Mutating a nanobody against a phosphotyrosine protein phosphatase domain

A surface that mixes small nonpolar side chains, charges and exposed backbone poses a chemical problem: a binder must cover the greasy parts while replacing the water it strips from the polar ones. The site here, formed by helices, strands and loops, was such a surface. It belonged to a phosphotyrosine protein phosphatase I domain-containing protein from an Acidobacteriota bacterium, and the binder was a nanobody (VHH). All structures and binding outcomes below were computed, and none was measured in an experiment.

Target sequence: MKEILFLCQHGGAKSVIAASHFNRVAAERGLPFVATAAAAEDPYDTVPAPVADYLHREGTDVRELTPHHVAPEEIETAARIITIGCDLSGAHERWDDVPAASEDLEGSVVAIRRHVERLAEDLDGDR

Starting nanobody sequence: EVQLVESGGGVVQPGGSLRLSCVASRITLSYGSMAWYRQTPGNQRDWLATISVRGRENYADSVKGRFTVSRDNAKNTVYLQMNSLRPEDTALYYCRDILFSYWGQGTLVTVSS

The predicted pose of the binder on its target:
Amino acid sequence: MKEILFLCQHGGAKSVIAASHFNRVAAERGLPFVATAAAAEDPYDTVPAPVADYLHREGTDVRELTPHHVAPEEIETAARIITIGCDLSGAHERWDDVPAASEDLEGSVVAIRRHVERLAEDLDGDR
Amino acid sequence: EVQLVESGGGVVQPGGSLRLSCVASRITLSYGSMAWYRQTPGNQRDWLATISVRGRENYADSVKGRFTVSRDNAKNTVYLQMNSLRPEDTALYYCRDILFSYWGQGTLVTVSS
């Protein structure tokens, strides 16, 4: 089982949406990957309510979970590191065309889902 | 604060069965993808099975056909049914909430004659 690491600035919105959707898609397709979300900078104390509500409608309850700052060990062990509107030296992919979830949650979700579907196709093709 | 608590471990003879449970000790967790791992002393945790939020199951080759992961969202619980147990299945078994990478403290399974 290989690790995908999704990062955004505060670890509470774009990266959480991406990791949640990826984990569902990877499981459905039998891909040997799991995804974790983390913050490249200062993490939020909680997942923002609009994001948590969206994920709850998808069947994922994150209201009691706390985003975390990315650990060096997570960077070293990840098979893929993907940044979403933030920077990390050594990231494998950058998704810079995703609107801020606080400004356009629907647009953010749509963009993230498209990227995740393409990533899953690429990972499936590599097998 | 979220805590994951595994239970159901114990001593069993080869060929026996055990059912492990993983429950969140807080009220609202465990609807994301959940996984089971095991660890022997001096080794990294080995992935065994994953269950998605929608119930899709995936297994490591070493346990496929013998182990079954399941979830009961109403009880906030994930299970690992282990059949046809072998001495090499002796380990500390952990559940994991994948999204933010929370781990339980583990439950010990010993398979010996």

Residues are numbered sequentially along each chain, not by an antibody scheme. Mutations always refer to the nanobody. Each design was made from, and compared with, the best one so far, called the parent.

Design 1. Carrying R96Y, the nanobody was predicted to attach far less firmly. In the parent, R96 of CDR3 formed a salt bridge with target E3 and a hydrogen bond with target T36, both on strands. The mutant could not be placed reliably on the target. Tyrosine can donate a hydrogen bond but has no positive charge, so the loss of the ion pair was a likely cause.

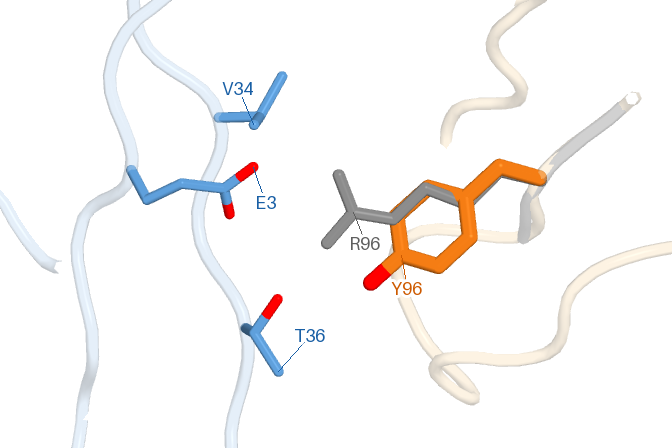
R96Y, laid onto the parent's pose, near target E3, V34 and T36, with the old side chain gray, the new one orange and target residues blue. In every panel, a dashed line is a polar contact in that particular model; only those that persist from model to model count as bonds in the text.

Design 2. Applied to the parent, L99T strongly disfavored predicted binding. L99 in CDR3 had rested against target helix residues A19 and S20, while its backbone hydrogen-bonded to that of target A37. With threonine, no dependable binding mode emerged. A shorter, more polar side chain that branches close to the backbone probably could not fill the same space.

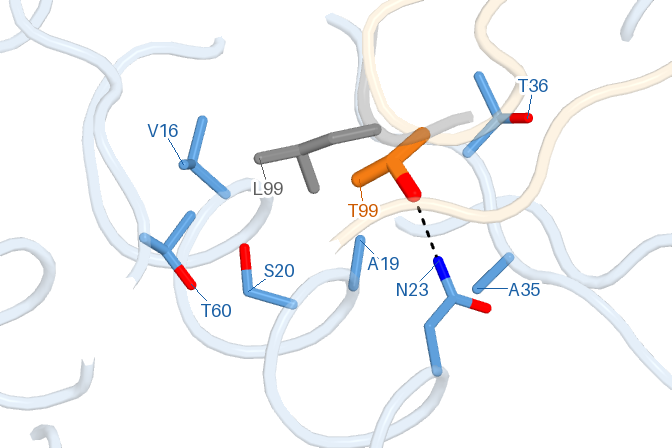
L99T among target residues including V16, A19, S20 and N23.

Design 3. When G32Q was introduced, predicted binding improved. G32 in CDR1 had made no consistent contact, whereas glutamine hydrogen-bonded to the backbone of target D61. The neighboring nanobody residue, Y31, also gained a backbone-to-backbone hydrogen bond with D61. The amide seemed to suit a loop with exposed peptide groups, and this design became the parent.

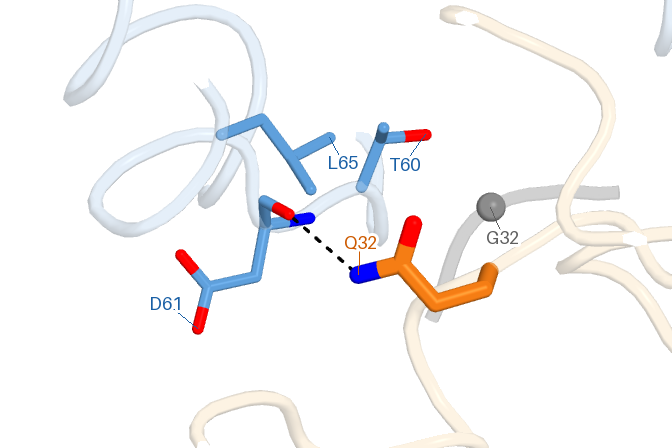
G32Q beside target T60, D61 and L65.

Design 4. Once S52F and R96V were introduced, the modelled interaction weakened sharply, and its geometry became uncertain. S52 in CDR2 had only grazed target A27, while R96 had engaged target E3 and T36. Valine could make neither of those polar contacts. Design 1 suggested that losing arginine was enough to explain the result, which left the effect of the phenylalanine unknown.

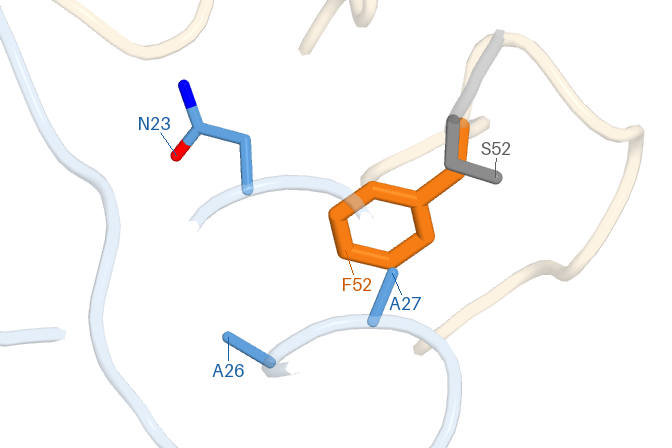
S52F, laid onto the parent's pose, near target N23, A26 and A27.

Design 5. Carrying Q32G and F100V, the nanobody was expected to attach much less firmly. The first mutation undid design 3, removing the side chain that bonded to target D61. The second shrank a CDR3 ring that had nestled among target V16, A37, V47, L65, T66 and P67. No trustworthy pose remained. The starting nanobody had bound in the model with G32, which cast suspicion on the valine.

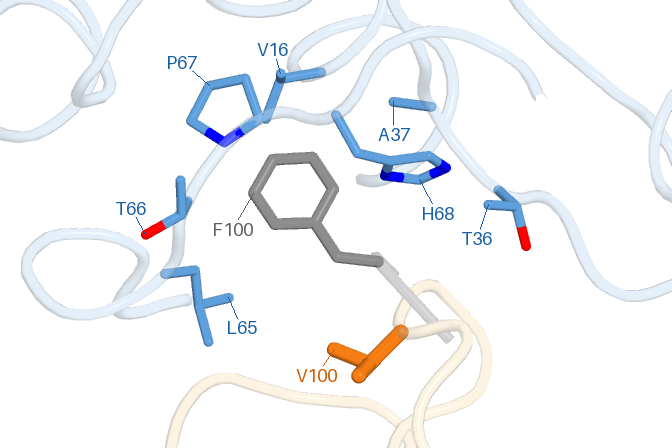
F100V, laid onto the parent's pose, among target residues including V16, A37, L65 and P67.

Design 6. Applied together, V53A and N58K disfavored predicted binding. In the parent's CDR2, V53 lay against target R24 and N58 hydrogen-bonded to the backbone of target A27. The mutant bound in a different orientation, with A53 just brushing target T66 and K58 against target E64. Because the whole nanobody had moved, these contacts could not show which mutation was responsible.

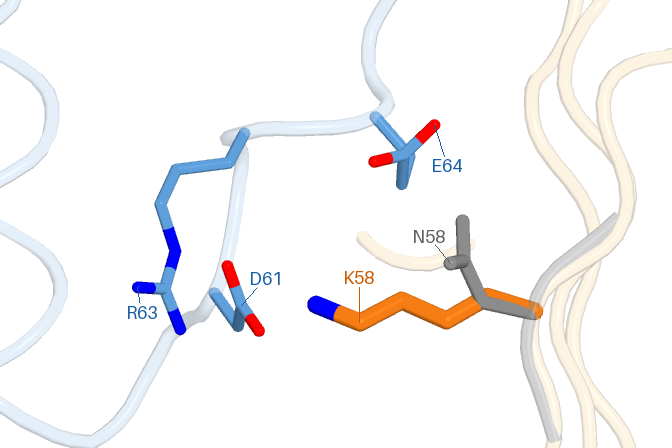
N58K near target D61, R63 and E64, with the parent laid onto the new pose.

Design 7. When R26G and L99V were introduced, predicted binding declined steeply, and the model found no convincing placement. Glycine removed the CDR1 side chain that formed a salt bridge with target E64. Valine shortened the one lying on target A19 and S20. Valine is nonpolar but shaped like the threonine of design 2, hinting that leucine's reach mattered, although the lost salt bridge could also have contributed.

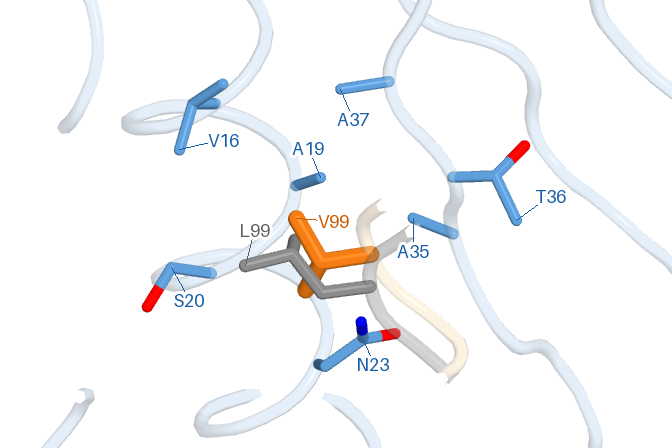
L99V among target residues including V16, A19, S20 and A37.

Design 8. Once R96Y and Y102W were introduced, the computed interaction weakened greatly. The nanobody adopted another pose, in which position 96 had left target E3 and T36 to lie against target D61 and hydrogen-bond to its backbone. Y102 in CDR3 had covered target L65 and bonded to the backbone of target T66, but tryptophan found no lasting partner. The larger ring did not make up for a mutation already costly on its own.

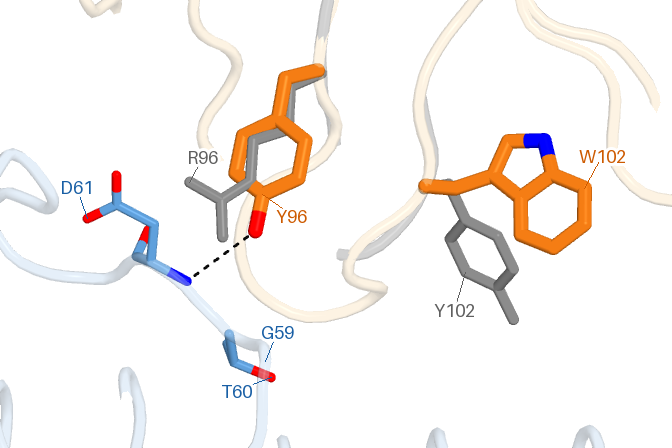
R96Y and Y102W, with the parent laid onto the new pose and target G59, T60 and D61 drawn.

Design 9. Carrying R54S and F100V, the nanobody was predicted to attach less firmly. R54 in CDR2 had formed a salt bridge with target E58 while lying against the like-charged target R24; serine merely skimmed target E28. V100 kept only target L65 from the broad patch that phenylalanine had covered. Framework residue V2 gained contact with target E64, but to no net benefit. The underfilled space at position 100 was a plausible cause, though it was not isolated.

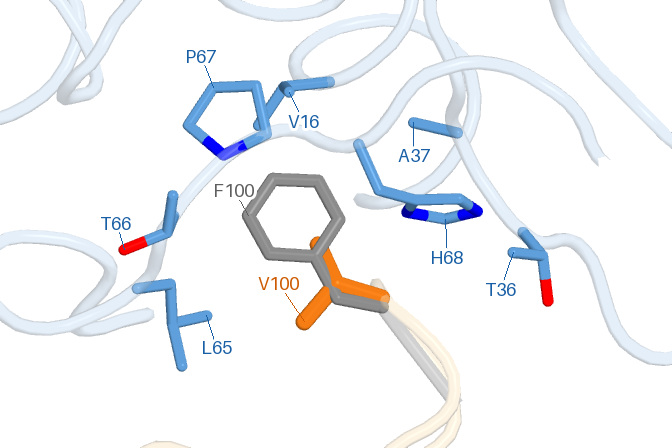
F100V with target residues including V16, A37, L65, T66 and P67.

Design 10. Applied to the parent, S52F and V53I favored predicted binding. Where serine had hardly reached target A27, phenylalanine covered both A27 and V34, and position 53 shifted from target R24 to T60. Nanobody Y37 gained a hydrogen bond to target E3, nanobody V2 met target E64, and nanobody R56 replaced N58 in bonding to the backbone of target A27. Added nonpolar contact probably helped, though the two mutations could not be separated here. Both were carried into the new parent, and the result pointed to R96V as the problem in design 4.

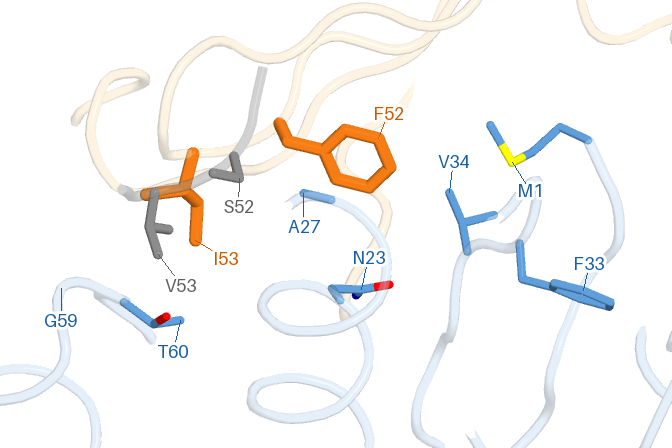
S52F and V53I with target residues including A27, V34, G59 and T60.

Design 11. When I27W was introduced, predicted binding declined. I27 in CDR1 had made only glancing contact with target E64 and L65, and tryptophan pressed more fully against both. However, nanobody Y31 lost its backbone bond to target D61, and nanobody F100 lost contact with target A37. The bulky ring may have nudged neighboring loops out of place, a cost that a new contact between nanobody V2 and target L65 did not offset.

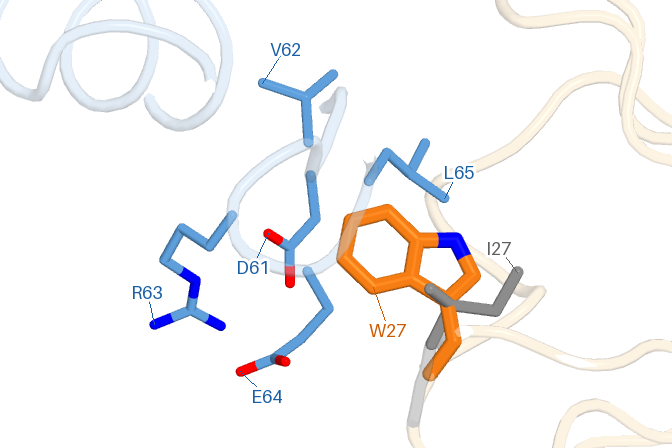
I27W beside the target loop running from D61 to L65.

Design 12. Once I53L and R56L were introduced into CDR2, the modelled interaction persisted essentially unaltered. L53 lay on target T60 as isoleucine had. L56 still touched target A27 but could not make arginine's hydrogen bond to its backbone, and nanobody R54 slipped off target R24. Nonpolar contact seemed sufficient at these two positions, unless opposing effects cancelled. The parent was retained.

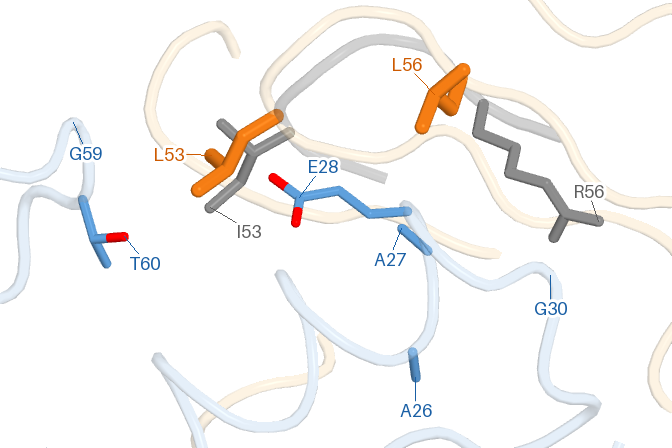
R56L and I53L with target residues including A27, E28, G59 and T60.

Design 13. Carrying Y102H, the nanobody was expected to attach less firmly. Histidine still rested on target L65, but the hydrogen bond to the backbone of target T66 was gone, probably because the smaller ring lacked the reach of tyrosine's hydroxyl. Among other shifts, nanobody F100 traded contact with target T66 for target V62. Keeping an aromatic ring was evidently not enough.

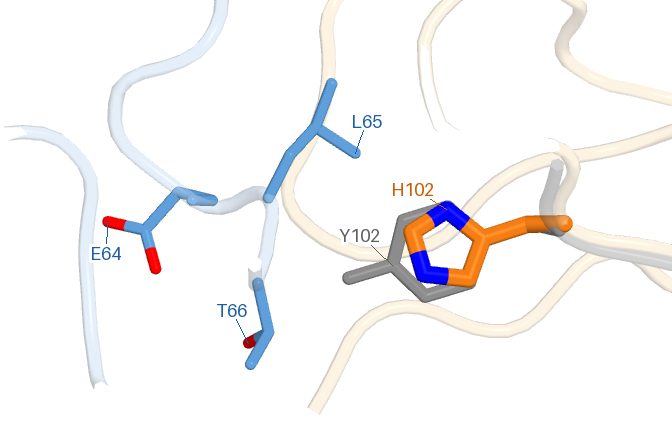
Y102H next to target E64, L65 and T66.

Design 14. Applied to the parent, S33V favored predicted binding. S33 in CDR1 had no regular partner, whereas valine fitted against N23 on a target helix. The gain came despite the loss of a hydrogen bond from the backbone of nanobody I98 to target T36. Filling a small gap with a compact nonpolar group apparently outweighed that bond, and this design became the parent.

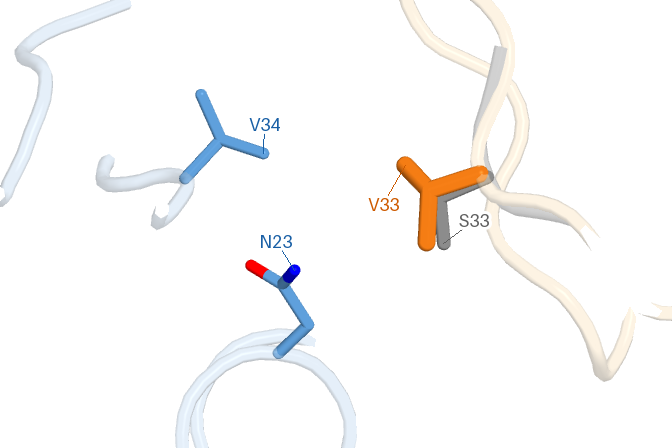
S33V near target N23 and V34.

Design 15. When F52Q was introduced, predicted binding declined. Glutamine kept contact with target A27 but not V34, and nanobody V33 no longer touched target N23. A flexible polar chain was presumably a poor substitute for a flat ring over these nonpolar residues. As a single mutation, this supported a contribution from F52 in design 10.

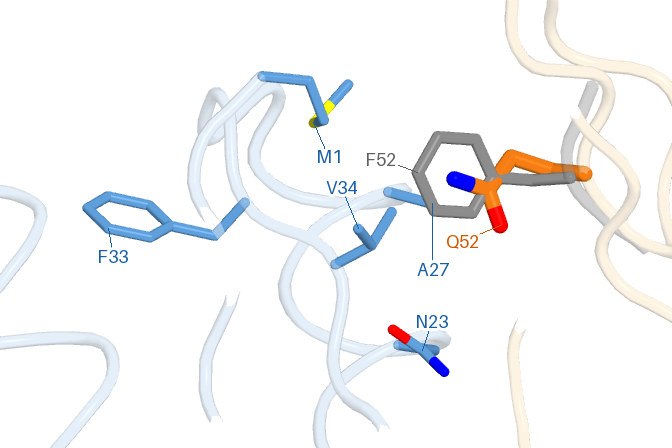
F52Q with target residues including N23, A27 and V34.

Design 16. Once R54G was introduced, the computed interaction stayed about the same, and the parent was kept. R54 had leaned on target R24, placing two positive charges close together, while glycine made no stable contact. Lost packing and relieved repulsion may have balanced. This also suggested that F100V caused the decline in design 9, although the parent and the replacement at position 54 differed there.

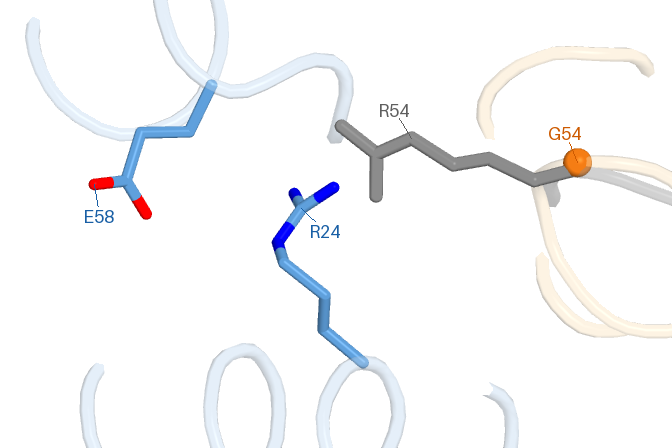
R54G near target R24 and E58.

The best nanobody overall was design 14, which carried G32Q, S33V, S52F and V53I. It was predicted to bind far better than the starting sequence, with a confidently modelled interface.

Final nanobody sequence: EVQLVESGGGVVQPGGSLRLSCVASRITLSYQVMAWYRQTPGNQRDWLATIFIRGRENYADSVKGRFTVSRDNAKNTVYLQMNSLRPEDTALYYCRDILFSYWGQGTLVTVSS

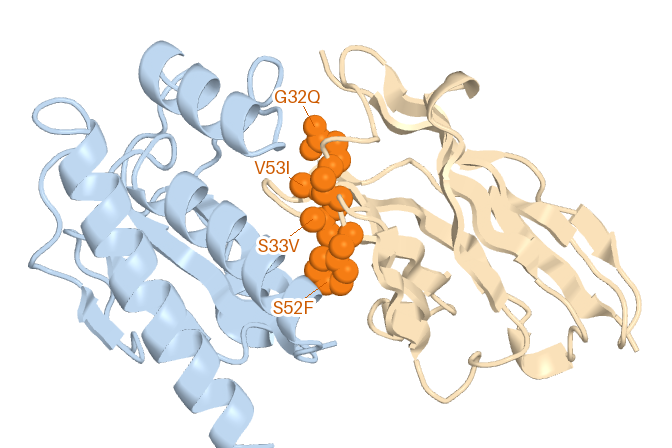
The final complex, with the target pale blue, the nanobody pale orange and the side chains that differ from the start as orange spheres.

For this target, the predictions favored a CDR3 with four features. These were arginine at 96 to pair with target E3, leucine at 99 against target V16 and A19, phenylalanine at 100 between target V16, V47, L65 and P67, and tyrosine at 102 to cover target L65 and bond to the T66 backbone. Around that core, they favored glutamine at nanobody position 32 for the backbone of target D61, a small nonpolar residue at 33 against target N23, and an aromatic ring at 52 over target A27 and V34. Nanobody positions 53, 54 and 56 appeared more tolerant.

The predictions argued against uncharged replacements at nanobody position 96, short branched side chains at 99 or 100, histidine at 102, glutamine at 52 and tryptophan at 27. Modelled gains came from building out small residues that had made little contact, while leaving CDR3 unchanged.